# Fitting a nanobody to a lumazine-binding protein from Stappia indica

This site on the Stappia indica lumazine-binding protein posed a mixed chemical problem. A binder had to cover an alanine-rich helix and a neighbouring loop and strand, while accommodating acidic side chains and exposed backbone groups that are costly to remove from water.

Target sequence: MSAQLQESYRQVAAAAEAYAIAFHQGDTDELGRLFLPDCKLQFVEDGALRCFAASDWIDLVGSRASAAEQGHAPDFRLASLELAGPDCAAVTIEMTSPPNRFRDVLHLLRIDGTWRIVAKAFHRDLAG

Starting nanobody: EVQLVESGGGLVQAGGSLRLSCVASGIIDENDLLAWYRQPPGNERDWVATIGQYNTAYADSVKGRFTVSRDNAKNTLYLQMNSLEPEDTATYYCWDNSSKIWGQGTLVTVSS

Backbone model:
Amino acid sequence: MSAQLQESYRQVAAAAEAYAIAFHQGDTDELGRLFLPDCKLQFVEDGALRCFAASDWIDLVGSRASAAEQGHAPDFRLASLELAGPDCAAVTIEMTSPPNRFRDVLHLLRIDGTWRIVAKAFHRDLAG
Amino acid sequence: EVQLVESGGGLVQAGGSLRLSCVASGIIDENDLLAWYRQPPGNERDWVATIGQYNTAYADSVKGRFTVSRDNAKNTLYLQMNSLEPEDTATYYCWDNSSKIWGQGTLVTVSS
């Protein structure tokens, strides 16, 4: 892997890690910095597409006790990272936030020197 | 399998400093999340700080006073605790996310 690609990999991995940590903490300021404004979060529920604007989802995260506030350890793993050149990437990340387990598919772009999440689709498992 | 052993706890006056260590006896992936928790006497275990491969995070109660770090060559996690307050009195535990293993804990007592 070229030095440029190695650096892009590190930067994307760091952004994905920052996202998972911010979600665990309920850190809405950091989530707002990581997501592009008007980014959409999409999933299928009962066979139908459900869609949130990132701002609405971040407000929801901020309206409740975070996993960190509930004393849960952070629990996530970067499952895959694929670079599509120096400014485009896709990441799959697995996260447990009891009672839920999430598998997020994130698309990231490097915009003005900063990697931003520009789309999220996810699958939710109900553990309990 | 990974085993975690904390050390460095003890009695310290308020305003003082203490450095905790957590040594892993197994293989820890450099991508692994490592964390410090504490359990005050008679209370539940609270998250204190997390260190991943690229980022750190802190509970609001310790921001600016505590610093988490890791030395991957030594398989060691550190917690530097400055400006200690009596409310910091607790048993401190380290946690490895990949293995889901807690350490045995080290007691920190902060006297007024």

Numbering is sequential along each chain and follows no antibody scheme. All binding outcomes were computed from the interfaces of predicted structures, and nothing was measured.

Initially, the binder's CDR2 lay along the target helix around Glu17. Binder Leu33, Tyr37, Thr50 and CDR3 met the target stretch from His72 to Phe76. A script chose the mutations, applying each round to the best design so far.

## Round 1: Glu30Pro

Glu30Pro on the binder raised predicted binding over the starting design and was kept. Neither residue made steady target contact from this CDR1 position, and binder Leu33 lost its packing against target Pro74. The contacts did not explain the gain, though proline may have restricted the loop to a useful shape.

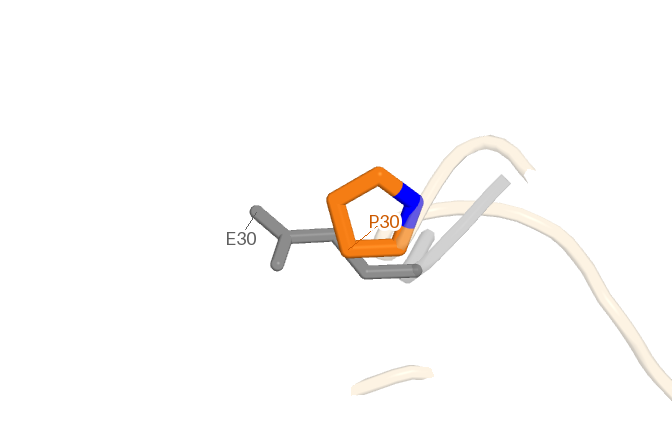
Glu30Pro, with the old side chain gray and the new one orange; target residues, blue in close-ups, are too distant to appear. Here and below, any dashes link polar atoms that lie close in one sampled model; the text counts only contacts that most of the models share.

## Round 2: Leu33Phe

Swapped into the best design so far, Leu33Phe severely impaired predicted binding and was dropped. Leucine in CDR1 rested against target Phe76, whereas phenylalanine also reached Glu17, and binder Asn55 gained contact with target Ile21. Despite the added contacts, the ring may have crowded the Glu17 carboxylate, to which it could offer no conventional hydrogen bond.

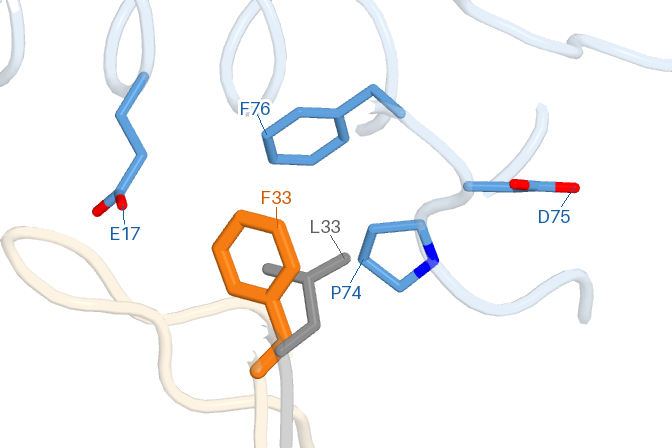
Leu33Phe with target Glu17, Pro74, Asp75 and Phe76.

## Round 3: Asp29Pro

Once Asp29Pro was made, the binder was expected to grip more tightly, and the mutation was carried forward. This CDR1 position had no stable target contact before or after. As in round 1, proline replaced an acid, so either loop stiffening or reduced negative charge could have helped.

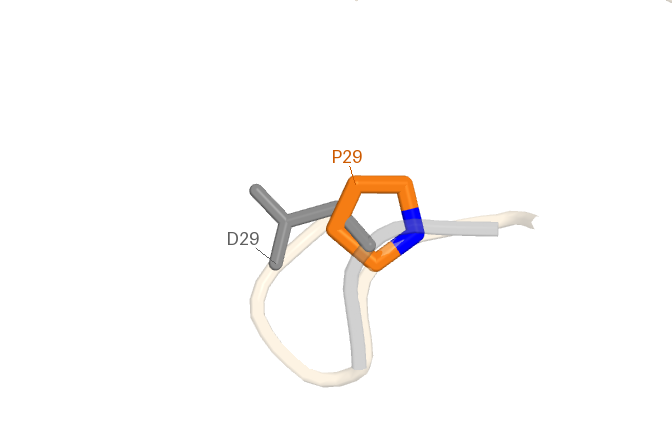
Asp29Pro, with no target residue near enough to draw.

## Round 4: Asn55Lys

Following Asn55Lys, the binder was predicted to bind far more weakly, so asparagine stayed. In CDR2, Asn55 had hydrogen-bonded to target Glu17 through both backbone and side chain, while touching Glu17 and Ala18. Lysine kept the backbone bond and lay against Ala18 and Ile21, forming no salt bridge. Placing a charge by this nonpolar patch was probably costly.

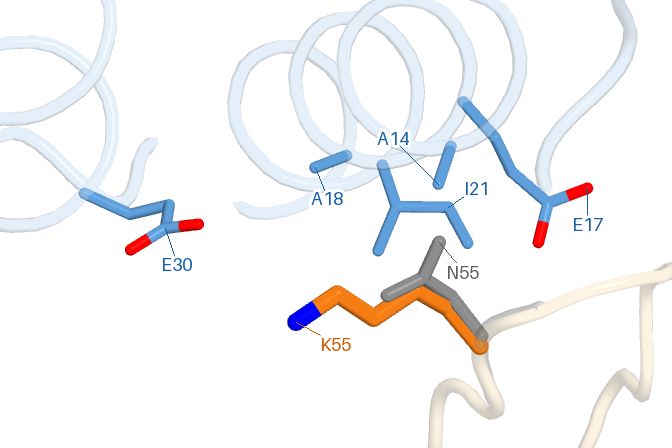
Asn55Lys with target residues including Ala14, Glu17, Ala18 and Ile21.

## Round 5: Asn97Phe

In the modelled complex, Asn97Phe was a strongly affinity-reducing mutation and was discarded. The CDR3 asparagine had hydrogen-bonded to target Asp75, whereas phenylalanine only leaned against it. Binder Trp47 also lost contact with target Ala68. The ring likely covered the acid while depriving it of a polar partner.

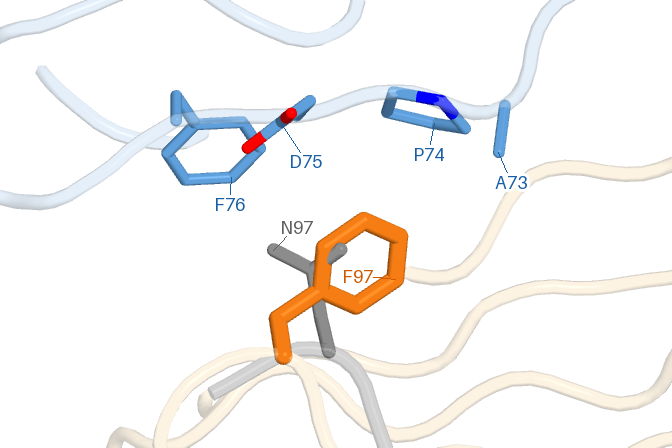
Asn97Phe with target Ala73, Pro74, Asp75 and Phe76.

## Round 6: Asn55Trp

Asn55Trp sent predicted binding far below that of the best design so far and was rejected. Asparagine had bonded to target Glu17 and touched Ala18, but the tryptophan variant could not be placed reliably on the target. Its bulk may have been responsible, though there were no dependable contacts to examine.

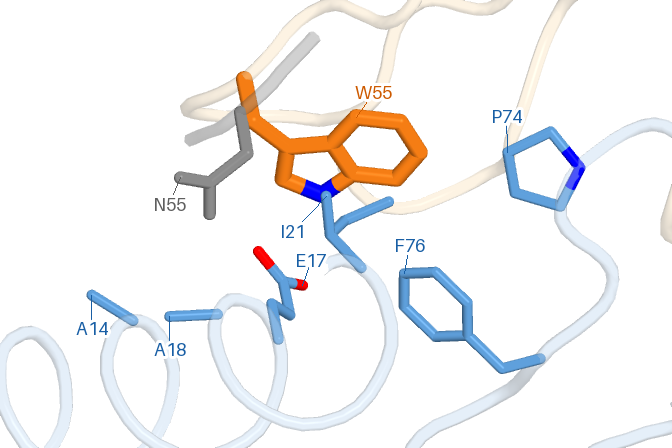
Asn55Trp with target residues including Ala14, Glu17, Ala18 and Ile21.

## Round 7: Tyr54Phe

Introduced into the best design so far, Tyr54Phe boosted computed binding and was kept. Both rings at this CDR2 position covered target Arg10, Ala13, Ala14 and Glu17, with the same backbone hydrogen bond to Glu17. Binder Asn55 lost its side-chain bond to that glutamate. The hydroxyl appeared dispensable, but the contacts gave no clear reason for the improvement.

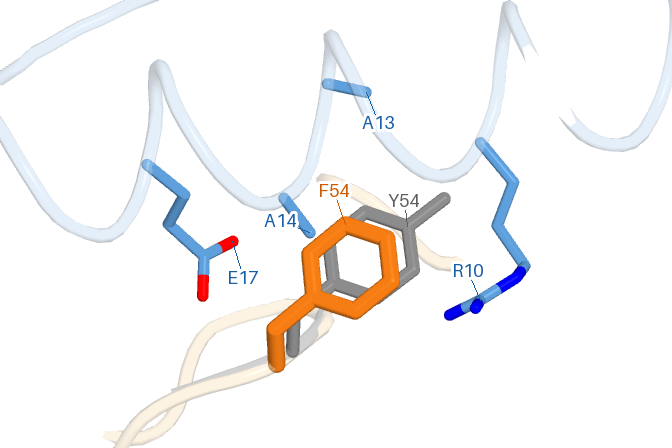
Tyr54Phe with target Arg10, Ala13, Ala14 and Glu17.

## Round 8: Asn31Thr

With Asn31Thr in place, the expected grip was about as tight as before, and the mutation was not adopted. Neither side chain engaged the target steadily from CDR1. Binder Asn55 picked up contact with target Ala18, without evident benefit.

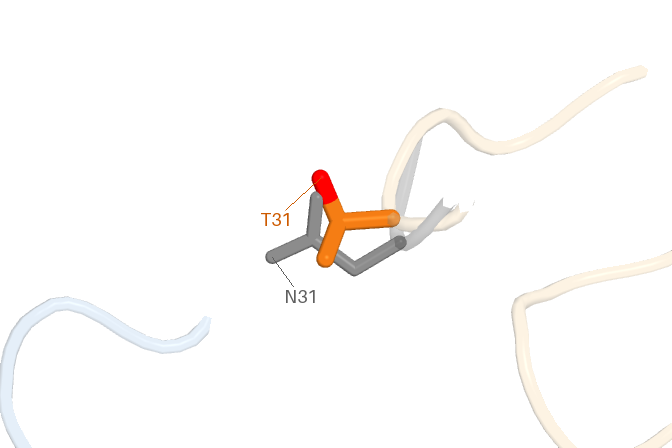
Asn31Thr, with no target residue close enough to show.

## Round 9: Asn55Ala

After Asn55Ala, the binder was predicted to bind about as strongly as before, leaving the best design so far unchanged. Alanine preserved the backbone hydrogen bond to target Glu17 and gave up contact with Ile21. Asparagine's side-chain bond was already absent in this Phe54 background, which may explain why trimming it cost so little.

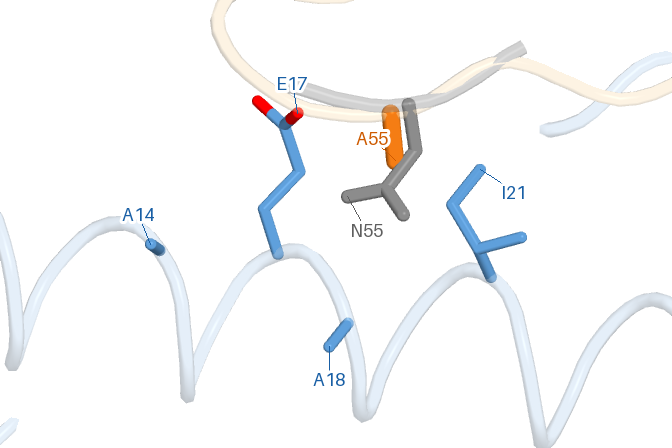
Asn55Ala with target Ala14, Glu17, Ala18 and Ile21.

## Round 10: Asn55Ser

Asn55Ser was affinity-neutral in the modelled complex and was not retained. Serine kept the backbone bond to target Glu17 and added a side-chain bond and packing there, but lost Ile21. Restoring a hydrogen bond was not enough, perhaps because it merely replaced one to water.

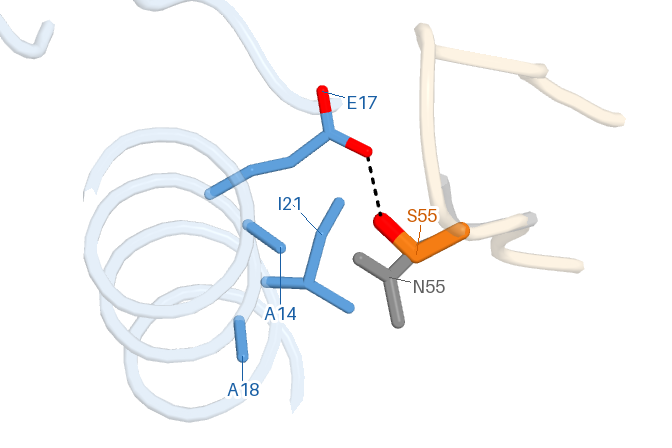
Asn55Ser with target Ala14, Glu17, Ala18 and Ile21.

## Round 11: Thr50Asn

Thr50Asn brought predicted binding sharply down, so threonine remained. Both CDR2 residues sat against target Pro74, and asparagine added a hydrogen bond to its backbone. Meanwhile, binder Asn55 lost contact with target Ile21. The new bond may not have repaid the cost of burying an amide where compact, partly nonpolar threonine had fitted.

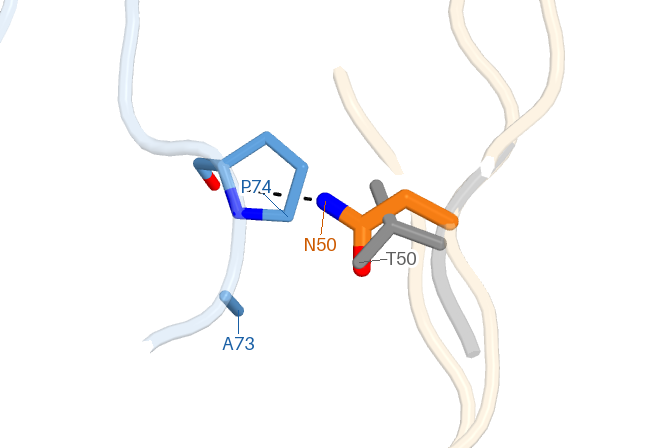
Thr50Asn with target Ala73 and Pro74.

## Round 12: Asn55Tyr

Placed in the best design so far, Asn55Tyr left computed binding essentially unaltered and was set aside. Tyrosine exchanged contact with target Ile21 for Ala14, Glu17 and Ala18, keeping the backbone bond to Glu17. Size alone was therefore an incomplete explanation for the lysine and tryptophan results, although those were obtained beside binder Tyr54 and this one beside Phe54.

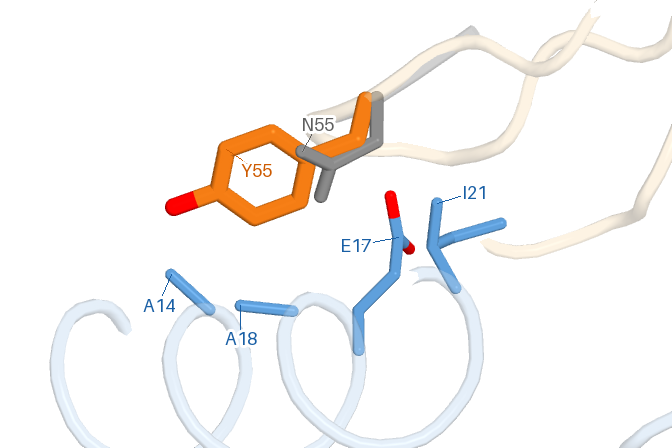
Asn55Tyr with target Ala14, Glu17, Ala18 and Ile21.

## Round 13: Asn31Thr, Gly52Ala, Phe54Tyr and Ser98Ala

Once Asn31Thr, Gly52Ala, Phe54Tyr and Ser98Ala were made together, the binder was expected to hold the target more tightly, and all four were carried forward. In CDR2, Gly52 had only grazed target Glu17, whereas alanine packed against it. Tyr54 kept the contacts of Phe54, and binder Asn55 gained hydrogen bonds to target Glu17 and the Ala14 backbone. Binder positions 31 in CDR1 and 98 in CDR3 still made no steady contact.

A closer fit around Glu17 was a plausible cause, but no single mutation could be credited. Asn31Thr alone had been neutral, and Phe54Tyr reversed an earlier favorable step.

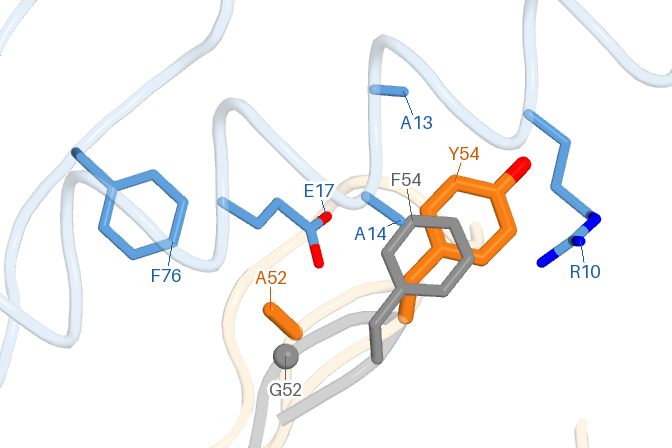
Phe54Tyr and Gly52Ala with target Arg10, Ala13, Ala14, Glu17 and Phe76.

## Round 14: Leu33Val

Following Leu33Val, modelled binding was weaker, and leucine was retained. Leucine now touched target Asp75 and Phe76, while the shorter valine reached only Phe76. Binder Tyr37 gained contact with target Ala73, but binder Lys63 lost a hydrogen bond to target Gln25. Together with round 2, this suggested that leucine offered enough reach without aromatic bulk.

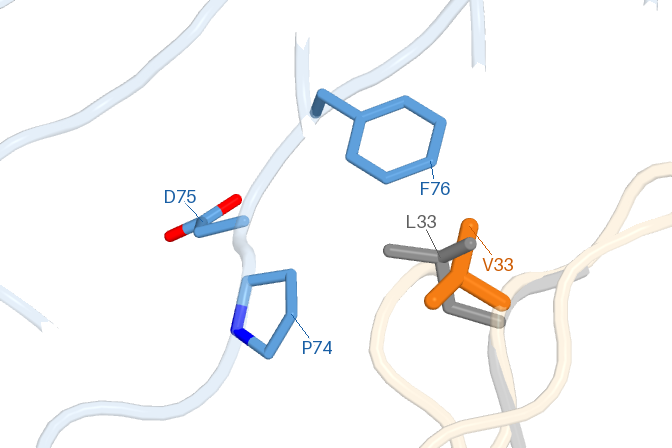
Leu33Val with target Pro74, Asp75 and Phe76.

## Round 15: Thr56Asp

Thr56Asp was neutral for predicted affinity and was not taken forward. Both residues at this CDR2 position only brushed target Ile21, and binder Ala57 lost its packing there. The added charge was probably tolerated because it sat at the interface's edge.

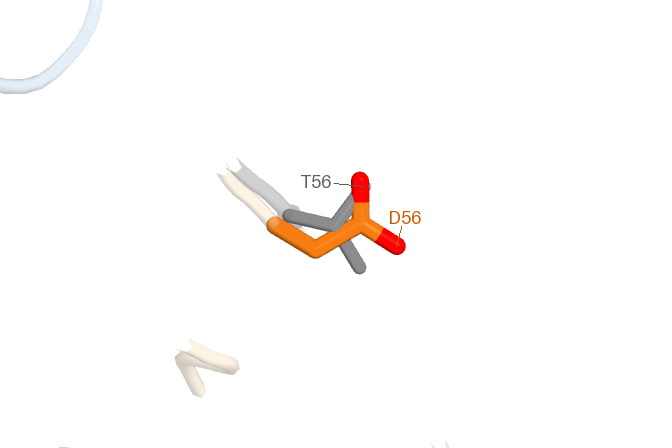
Thr56Asp, with no target residue within drawing range.

## Round 16: Thr56Ser

Thr56Ser left predicted binding level with the best design so far, which stayed unchanged. Serine made the same glancing contact with target Ile21, suggesting that threonine's methyl group contributed little.

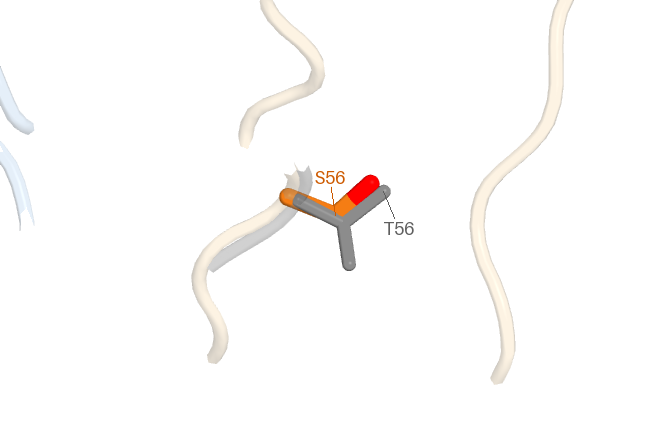
Thr56Ser, with no target residue near enough to appear.

## Round 17: Thr31Glu, Tyr54Phe, Asn55Val and Asn97His

Swapped in together, Thr31Glu, Tyr54Phe, Asn55Val and Asn97His impaired computed binding, and none was kept. Binder position 31 still lacked steady contact, Phe54 matched tyrosine's contacts, and His97 preserved the hydrogen bond to target Asp75 while adding packing. Val55 touched target Glu17, Ala18 and Ile21 but lost all of asparagine's hydrogen bonds to Ala14 and Glu17. Binder Ala52 also stopped packing against Glu17. Disruption of this network may have caused the decline, though the mutations were not separated.

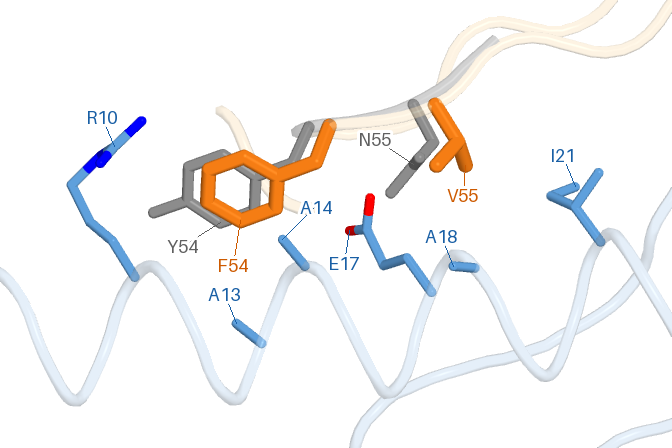
Tyr54Phe and Asn55Val with target Arg10, Ala13, Ala14, Glu17, Ala18 and Ile21.

## Round 18: Asn97Asp

With Asn97Asp, the binder was expected to grip far more loosely, and the mutation was rejected. The hydrogen bond to target Asp75 gave way to two negative charges close together. Because the side chains are nearly the same size, repulsion and the loss of a donor were the likely causes.

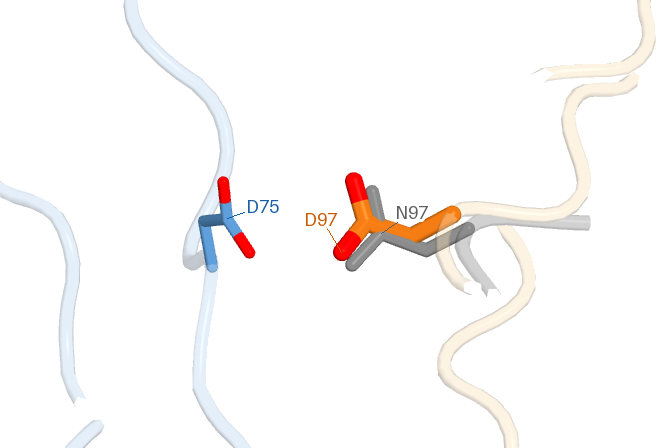
Asn97Asp with target Asp75.

## The best design overall

Final sequence: EVQLVESGGGLVQAGGSLRLSCVASGIIPPTDLLAWYRQPPGNERDWVATIAQYNTAYADSVKGRFTVSRDNAKNTLYLQMNSLEPEDTATYYCWDNASKIWGQGTLVTVSS

The design from round 13 was the best overall, with a confidently modelled interface and far better predicted binding than the start. It carried Asp29Pro, Glu30Pro, Asn31Thr, Gly52Ala and Ser98Ala, with position 54 back at tyrosine.

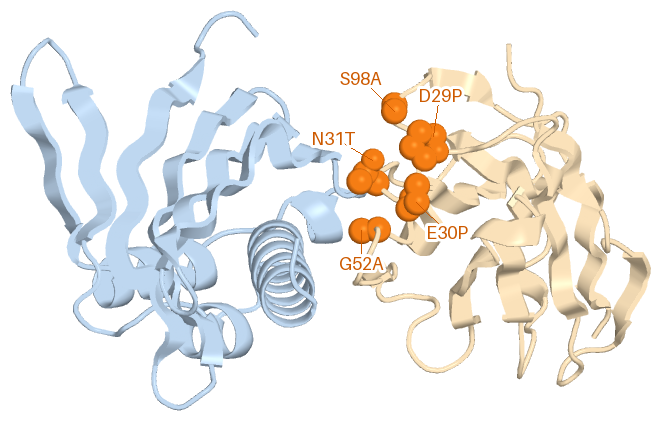
The final complex, with the target pale blue, the binder pale orange and side chains that differ from the start as orange spheres.

## What this target wants from a binder

Along the target helix, the predictions favored a CDR2 gathered around Glu17, with backbone hydrogen bonds from binder positions 53 to 55, Ala52 alongside, and tyrosine or phenylalanine at 54. Asparagine suited position 55, although alanine, serine and tyrosine matched it beside Phe54.

Along the target loop and strand, they favored binder leucine at 33 against Phe76, threonine at 50 against Pro74, and a neutral hydrogen-bond donor at 97 facing Asp75. Binder framework residues Trp47 and Lys63 also made contacts but were never varied. Prolines at binder positions 29 and 30 helped without steady target contact, and position 56 tolerated both substitutions tried.

The predictions disfavored phenylalanine or valine at binder position 33, asparagine at 50, lysine or tryptophan at 55 (tested beside Tyr54), and either a nonpolar ring or an acid at 97.